User: The target is the 4'-phosphopantetheinyl transferase superfamily domain-containing protein from Rozella allomycis.

Target sequence: MNLKPIMKIPVTEGLVDLAMLLGIGTDLLCLRRFFDICQRRGADRVARKILSEREFAEYLKKGKDGWRYLASRFSVKEAAYKAMYPDKILELKMVSYVIGSAKPQIFVKGINNIYRFHASVSHDADMLSSFVVVEKDTTNDVQ

Starting nanobody, numbered sequentially along the chain: QVQLQESGGGLVQPGGSLRLSCAASGTTRPLQLVGWYRQAPGKERELVASIFINGNTFYAESVEGRFTISRDNVKNTLYLQMNSLKPEDTAMYYCRDFETDSWGQGTQVTVSS

Computed backbone of the complex, before any changes:
């Protein structure tokens, strides 16, 4: 696999947000294998198992590209699970990964005032990679 | 517990406009993800639009381009501007906080000539 960095990641000069790094998770997903699962089991059935209600509404707009939507959300959710384990066990439907005009966000039902999630997704050829970092927001721990 | 109160529904002619409001109480923090659902008689409840605290929006295909969701984080209020209304938009409209699964009581929108 030929990976070429486009830019050097900037070094943060001792900058520490008022949040504590809690965990890191990654996931690697084969798109062809995932497509085959969706074809065999039915994409809508897979979607109902994986997606939150908010995501399912978005999935319905994807038409034939729905399996790709599912792949990315499944992979992000696997990475998020690993980043939080064992501090909190995430369920697939608790998590929404939302992309829009603003920066992509992870919403996790019930804990967004405590934890902050950051995600990056990349793909090349037939592989999709997800990376999730979780921070605990220390501004809510005063008192 | 978050409590939600919808208002702004009513009877309107096709092509008309309405603005729905949803006031949140029982919390001092802005809601993270909120949205509007609707349910027509004999149909399943459906998500119409949602908005994250950072402004990211979602619209159902049937309303995209005609409806605009917005929020005022200071007043903790969610809005739905509904333009170019069609008879198919007739439904009970509900506001939801996704964090707590709190629902409002609903406001009726009827589009009829």
């Amino acid at each position: 696999m030929n990976l070429k960095p486009i830019m050097k990641i900037p070094v943060t000069e001792g900058l520490v947000d008022l949040a504590m790094l809690l965990g890191i998770g990654t996931d690697l997903l084969c798109l062809r294998r995932f497509f085959d699962i969706c074809q065999r089991r039915g994409a809508d059935r897979v979607a109902r198992k994986i997606l939150s209600e908010r995501e399912f509404a978005e999935y319905l707009k994807k038409g034939k590209d729905g399996w790709r939507y599912l792949a990315s959300r499944f992979s992000v959710k696997e990475a998020a699970y690993k980043a939080m384990y064992p501090d909190k066990i995430l369920e697939l439907k608790m998590v929404s990964y939302v992309i829009g005009s603003a920066k992509p966000q992870i919403f996790v039902k019930g804990i967004n005032n405590i934890y902050r999630f950051h995600a990056s997704v990349s793909h090349d050829a037939d592989m999709l990679s997800s990376f999730v970092v979780v921070e605990k927001d220390t501004t809510n721990d005063v008192q | 517990q978050v409590q939600l109160q919808e208002s702004g529904g009513g009877l309107v002619q096709p092509g008309g406009s309405l603005r729905l409001s949803c006031a949140a109480s029982g919390t001092t923090r802005p809601l993270q993800l909120v949205g509007w659902y609707r349910q027509a008689p004999g149909k399943e409840r459906e998500l119409v639009a949602s908005i994250f605290i950072n402004g990211n929006t979602f619209y159902a295909e049937s309303v995209e381009g005609r409806f605009t969701i917005s929020r005022d984080n200071v007043k903790n209020t969610l809005y739905l501007q509904m333009n170019s209304l069609k008879p198919e938009d007739t439904a009970m409209y509900y506001c939801r906080d996704f964090e707590t699964d709190s629902w409002g009581q609903g406001t009726q929108v009827t589009v009829s000539s």

Expert: Every structure and effect here is computed, not measured, with each outcome resting on how a model rates the predicted interface.

User: What does I53->V do in the nanobody's CDR2? I53 has no lasting contact with the target.

Expert: It is predicted to be neutral, so the starting design remains the reference, the best so far. Valine only grazes target Q105, and the missing methyl group probably matters little here.

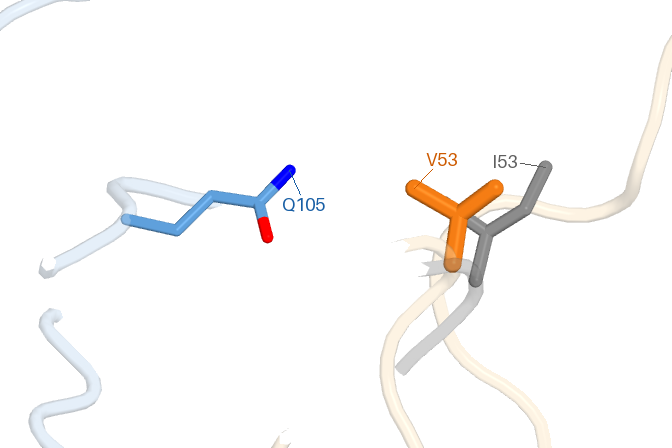
I53->V beside target Q105, with the old side chain gray, the new one orange and target residues blue. Each close-up shows one of several predicted models, with close polar atoms joined by dashes; the text goes by what most predictions agree on, which may be fewer bonds.

User: F58 in CDR2 lies against the target's helical residues R54, A57, E58 and K61. How does F58->W fare?

Expert: It is computed to be unfavorable. Tryptophan touches the same residues, so the contacts do not explain the loss, though the larger ring may fit less comfortably.

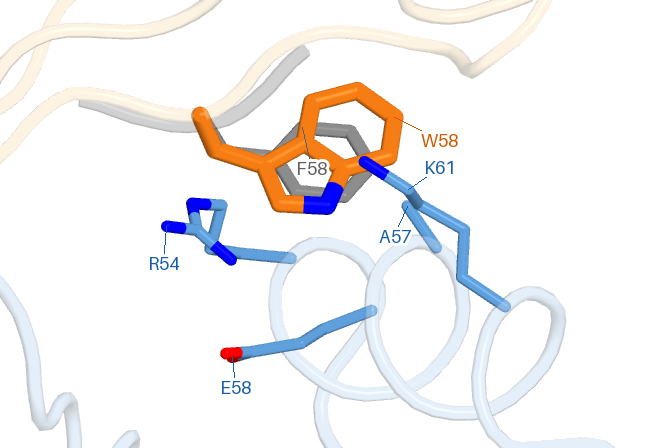
F58->W with target R54, A57, E58 and K61.

User: S50 in CDR2 hydrogen-bonds to target R54. What about S50->L?

Expert: That is a large predicted loss, and the model cannot place the nanobody reliably. Leucine has no hydroxyl to accept a hydrogen bond from the arginine, which is the likely cause.

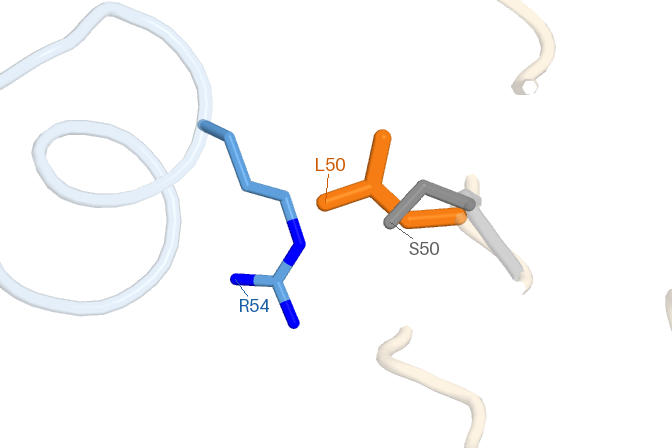
S50->L overlaid on the reference pose, with target R54.

User: R96 in CDR3 forms a salt bridge with target E53 but sits near the like-charged target K109. What follows from R96->N?

Expert: The mutation is predicted to be very damaging, leaving no trustworthy binding pose. Asparagine is short and uncharged, so losing the salt bridge apparently outweighs any relief from repulsion.

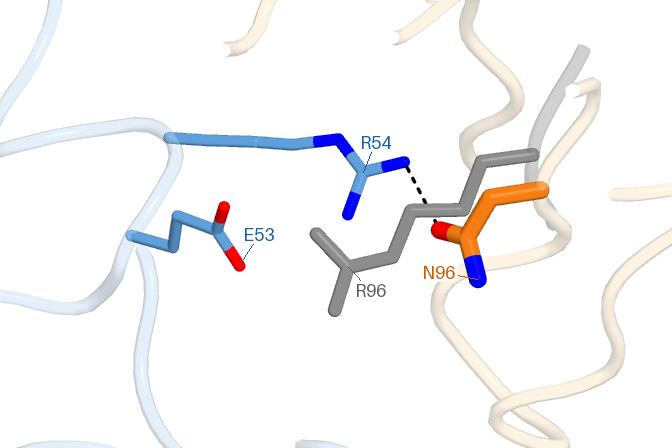
R96->N with target E53 and R54.

User: And F58->L, replacing the ring that rests on the target helix?

Expert: This design is predicted to bind worse. Leucine still meets target R54 and E58 but loses A57 and K61. Together with the tryptophan result, this suggests that phenylalanine's size and flat shape suit the surface.

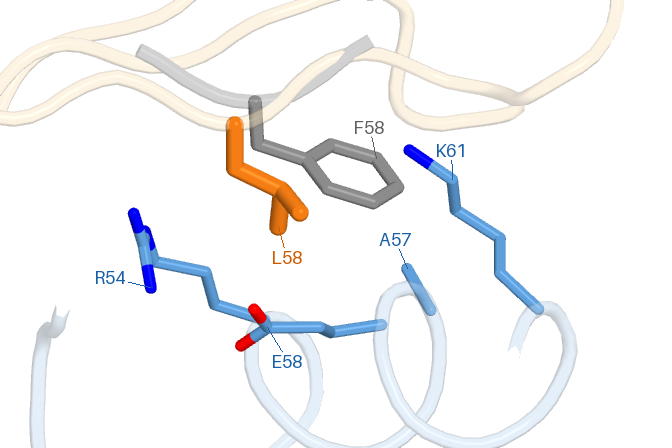
F58->L with target R54, A57, E58 and K61.

User: E99 in CDR3 touches target F107 and G110, and hydrogen-bonds to target N112 and the backbone of G110 and I111. What does E99->Y do?

Expert: It is computed to be strongly unfavorable, with no dependable pose. A carboxylate can accept several hydrogen bonds from a loop at once, which a bulky phenol probably cannot reproduce.

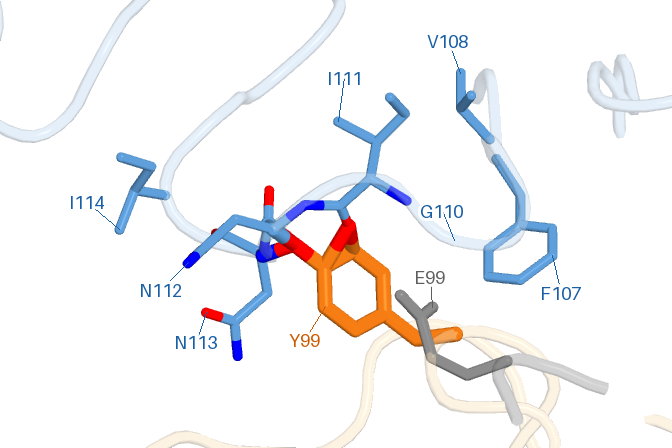
E99->Y with target F107, V108 and G110 through I114.

User: F98 in CDR3 rests against F107 on a target strand. How does F98->V turn out?

Expert: A large loss is predicted, and the docking becomes uncertain. Valine is hydrophobic too, but likely too short to replace the contact between two aromatic rings.

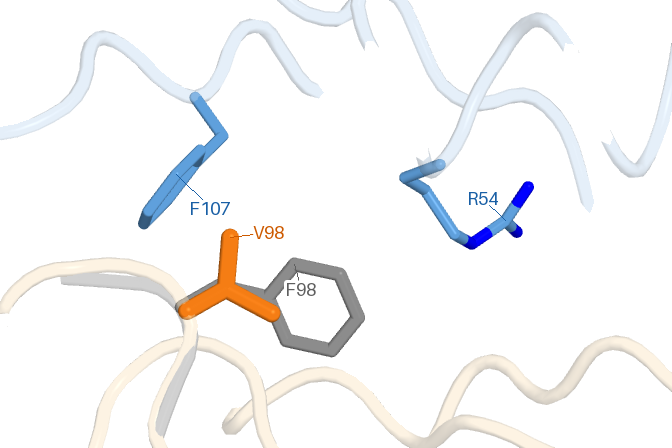
F98->V overlaid on the reference pose, with target R54 and F107.

User: D101 in CDR3 makes a salt bridge with target K109. What about D101->Y?

Expert: It is predicted to be highly deleterious, and no convincing complex emerges. Tyrosine removes the lysine's negative partner, perhaps also leaving the nanobody's nearby R96 less well balanced.

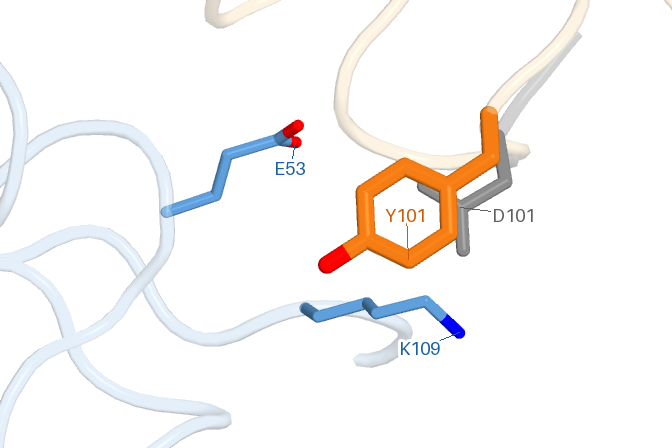
D101->Y with target E53 and K109.

User: What happens with E99->D, at the glutamate that bonds to the target's G110 to N112 loop?

Expert: It is predicted to be tolerated, with no real gain, so the reference stands. Aspartate loses the bond to the backbone of target I111 but keeps the other contacts. Set against tyrosine, this suggests that the carboxylate matters more than its exact reach.

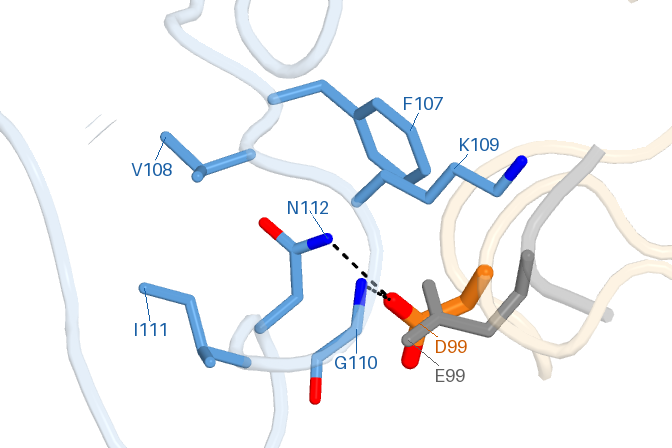
E99->D with target F107 through N112.

User: N54 in CDR2 touches target A102 and hydrogen-bonds to target Q105. What does N54->S change?

Expert: The predicted effect is neutral, and the mutation is not kept. Serine still bonds to target Q105 while losing A102, so that contact seems dispensable.

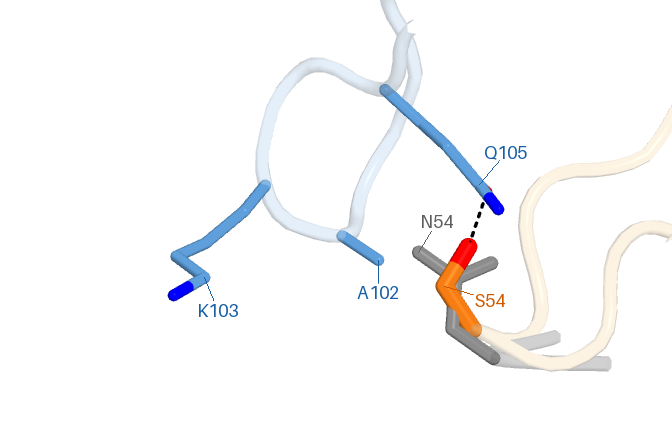
N54->S with target A102, K103 and Q105.

User: How about F98->P, at the ring that meets target F107?

Expert: This design is predicted to bind far worse, without a credible pose. Like valine, proline lacks the aromatic surface that target F107 seems to need, and it may also distort CDR3.

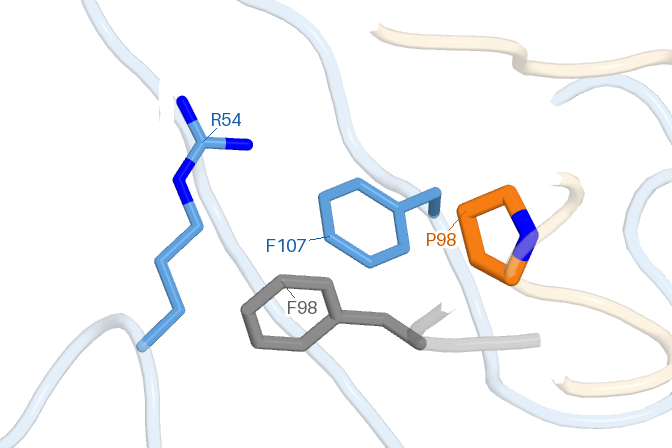
F98->P with target R54 and F107.

User: R29 in CDR1 only brushes target N113 and N140. What comes of R29->Y?

Expert: It is computed to be very unfavorable, and the nanobody's placement becomes unreliable. Such faint contacts do not explain so large an effect.

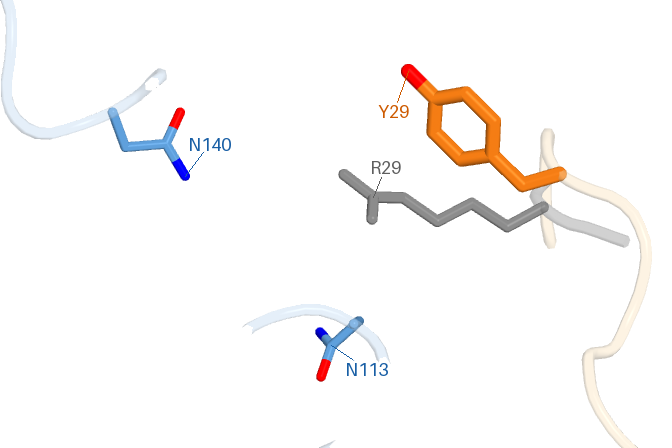
R29->Y with target N113 and N140.

User: N56 in CDR2 nestles against target G100 and A102 and hydrogen-bonds to the backbone of target S101, A102 and K103. What about N56->M?

Expert: The predicted loss is large, with no well-defined binding mode. Methionine is longer and lacks the amide, so it probably leaves the loop's backbone without suitable partners.

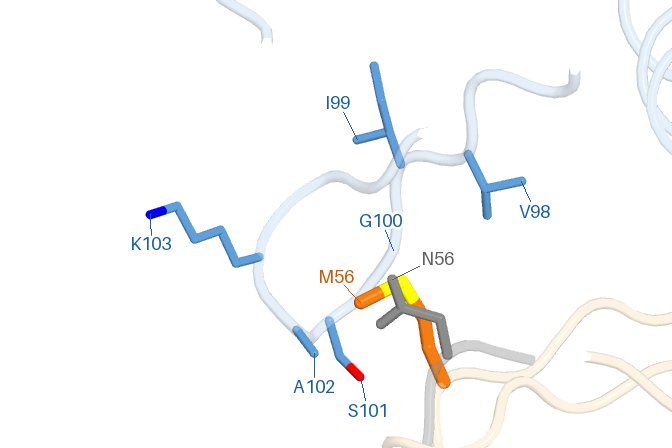
N56->M overlaid on the reference pose, with target V98 through K103.

User: And N56->Q, at the same asparagine facing that target loop?

Expert: It is predicted to be deleterious, though less so than methionine. Glutamine shifts to touch target V98, I99 and G100, bonding to the backbone of the latter two. The original loop bonds disappear, as does the bond from nanobody N54 to target Q105. Both the amide and its reach appear to matter.

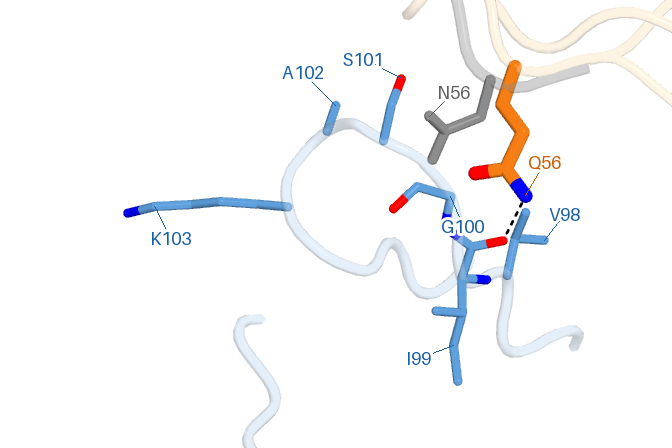
N56->Q with target V98 through K103.

User: What does S50->A do to the serine that bonds to target R54?

Expert: It is predicted to be severely damaging, and the model settles on no reliable pose. Small alanine and bulky leucine both fare badly, which points to the lost hydroxyl more than to crowding.

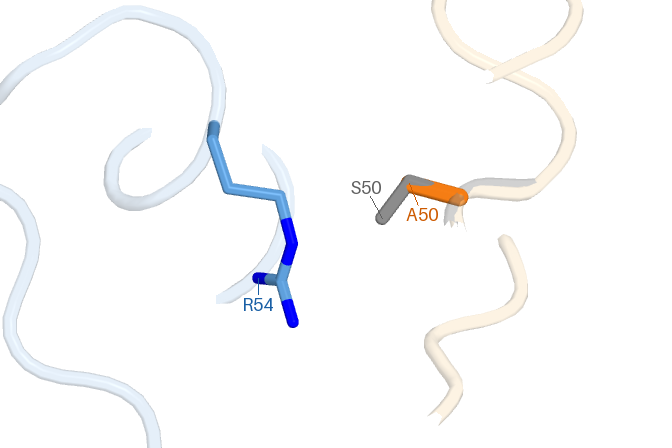
S50->A overlaid on the reference pose, with target R54.

User: T57 in CDR2 makes only glancing contact with target R54. How does T57->V fare?

Expert: Essentially no change is predicted, so the reference is still the starting design. The similarly shaped valine keeps that faint contact, suggesting that this hydroxyl contributes little.

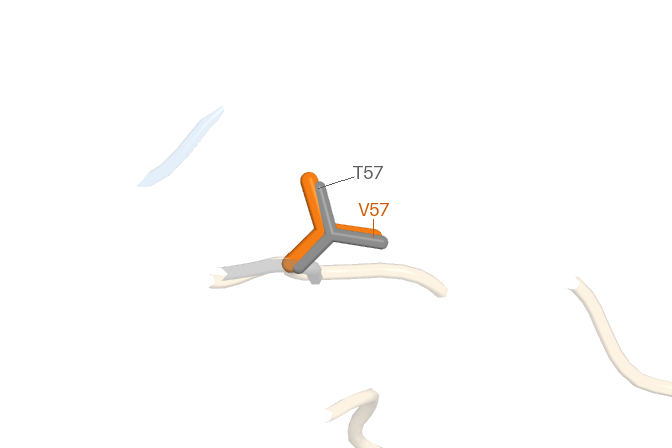
T57->V, with no target residue close enough to be drawn.

User: F52 in CDR2 lies against the target's strand residues V98 and F107. What about F52->S?

Expert: It is predicted to be advantageous and becomes the new reference. Serine gives up those contacts and hydrogen-bonds to target Q105. Nanobody Q32 also gains a bond to Q105, while nanobody N54 loses its own. Nanobody N56 adds contact with target I99 and a bond to the backbone of target G100. Removing the ring may let neighboring residues settle closer to the target.

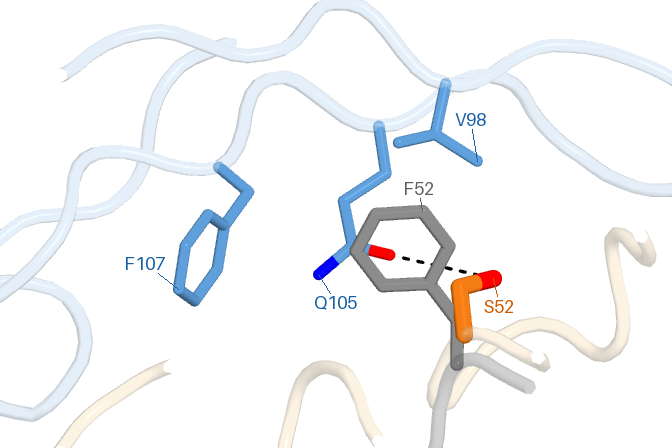
F52->S with target V98, Q105 and F107.

User: In this reference, nanobody N54 hydrogen-bonds to the backbone of target K103. What does N54->Y do?

Expert: This is a predicted gain, and it becomes the reference, with F52->S retained. Tyrosine trades the bond for contact with target K103, P104 and Q105. Nanobody Q32 gains a backbone bond to target Q105 and nanobody L33 reaches target V98, while nanobody S52 loses its bond to Q105. The broad ring plausibly covers the loop's proline and its neighbors better than asparagine or serine can, though serine is seen only alongside nanobody F52.

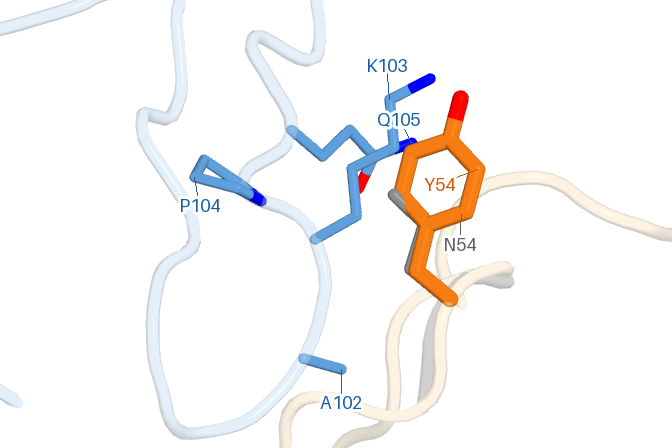
N54->Y with target A102, K103, P104 and Q105.

User: Which design is best overall?

Expert: The one carrying F52->S + N54->Y, which has a confidently modelled interface and is predicted to bind far better than the start.

Its sequence: QVQLQESGGGLVQPGGSLRLSCAASGTTRPLQLVGWYRQAPGKERELVASISIYGNTFYAESVEGRFTISRDNVKNTLYLQMNSLKPEDTAMYYCRDFETDSWGQGTQVTVSS

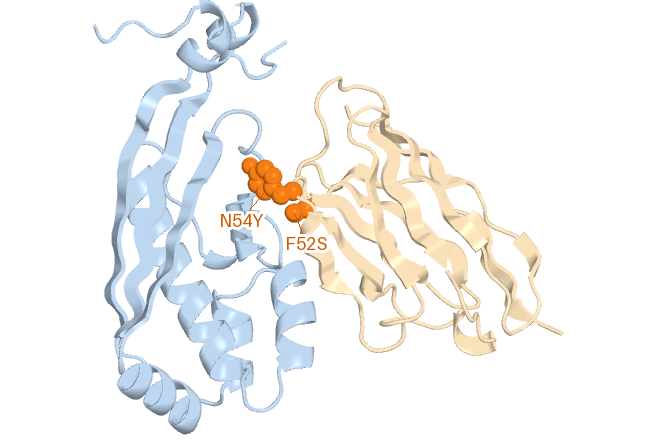
The final complex, with the target pale blue, the nanobody pale orange and the side chains that differ from the start as orange spheres.

User: What does this target want from a binder?

Expert: Along the target helix, the predictions favor a hydroxyl at nanobody position 50 for target R54, arginine at 96 for target E53, and phenylalanine at 58 against target A57, E58 and K61. The nanobody's Y37, Y59 and E64 add polar contacts there, but their importance is untested.

Across the target's strands and loops, they favor an aromatic ring at nanobody position 98 against target F107, an acid at 101 for target K109, and either acid at 99 for the target loop around G110. Asparagine at 56 suits the backbone of target G100 to K103. A small serine at 52 is favored, and alongside it a tyrosine at 54 over target P104. Nanobody positions 53 and 57 accept conservative changes.

The predictions argue against replacing the polar anchors at nanobody positions 50, 56, 96, 99 and 101 with side chains that cannot make the same bonds. They also disfavor lengthening 56, resizing 58, removing the ring at 98, and placing tyrosine at 29, despite that position's sparse contacts.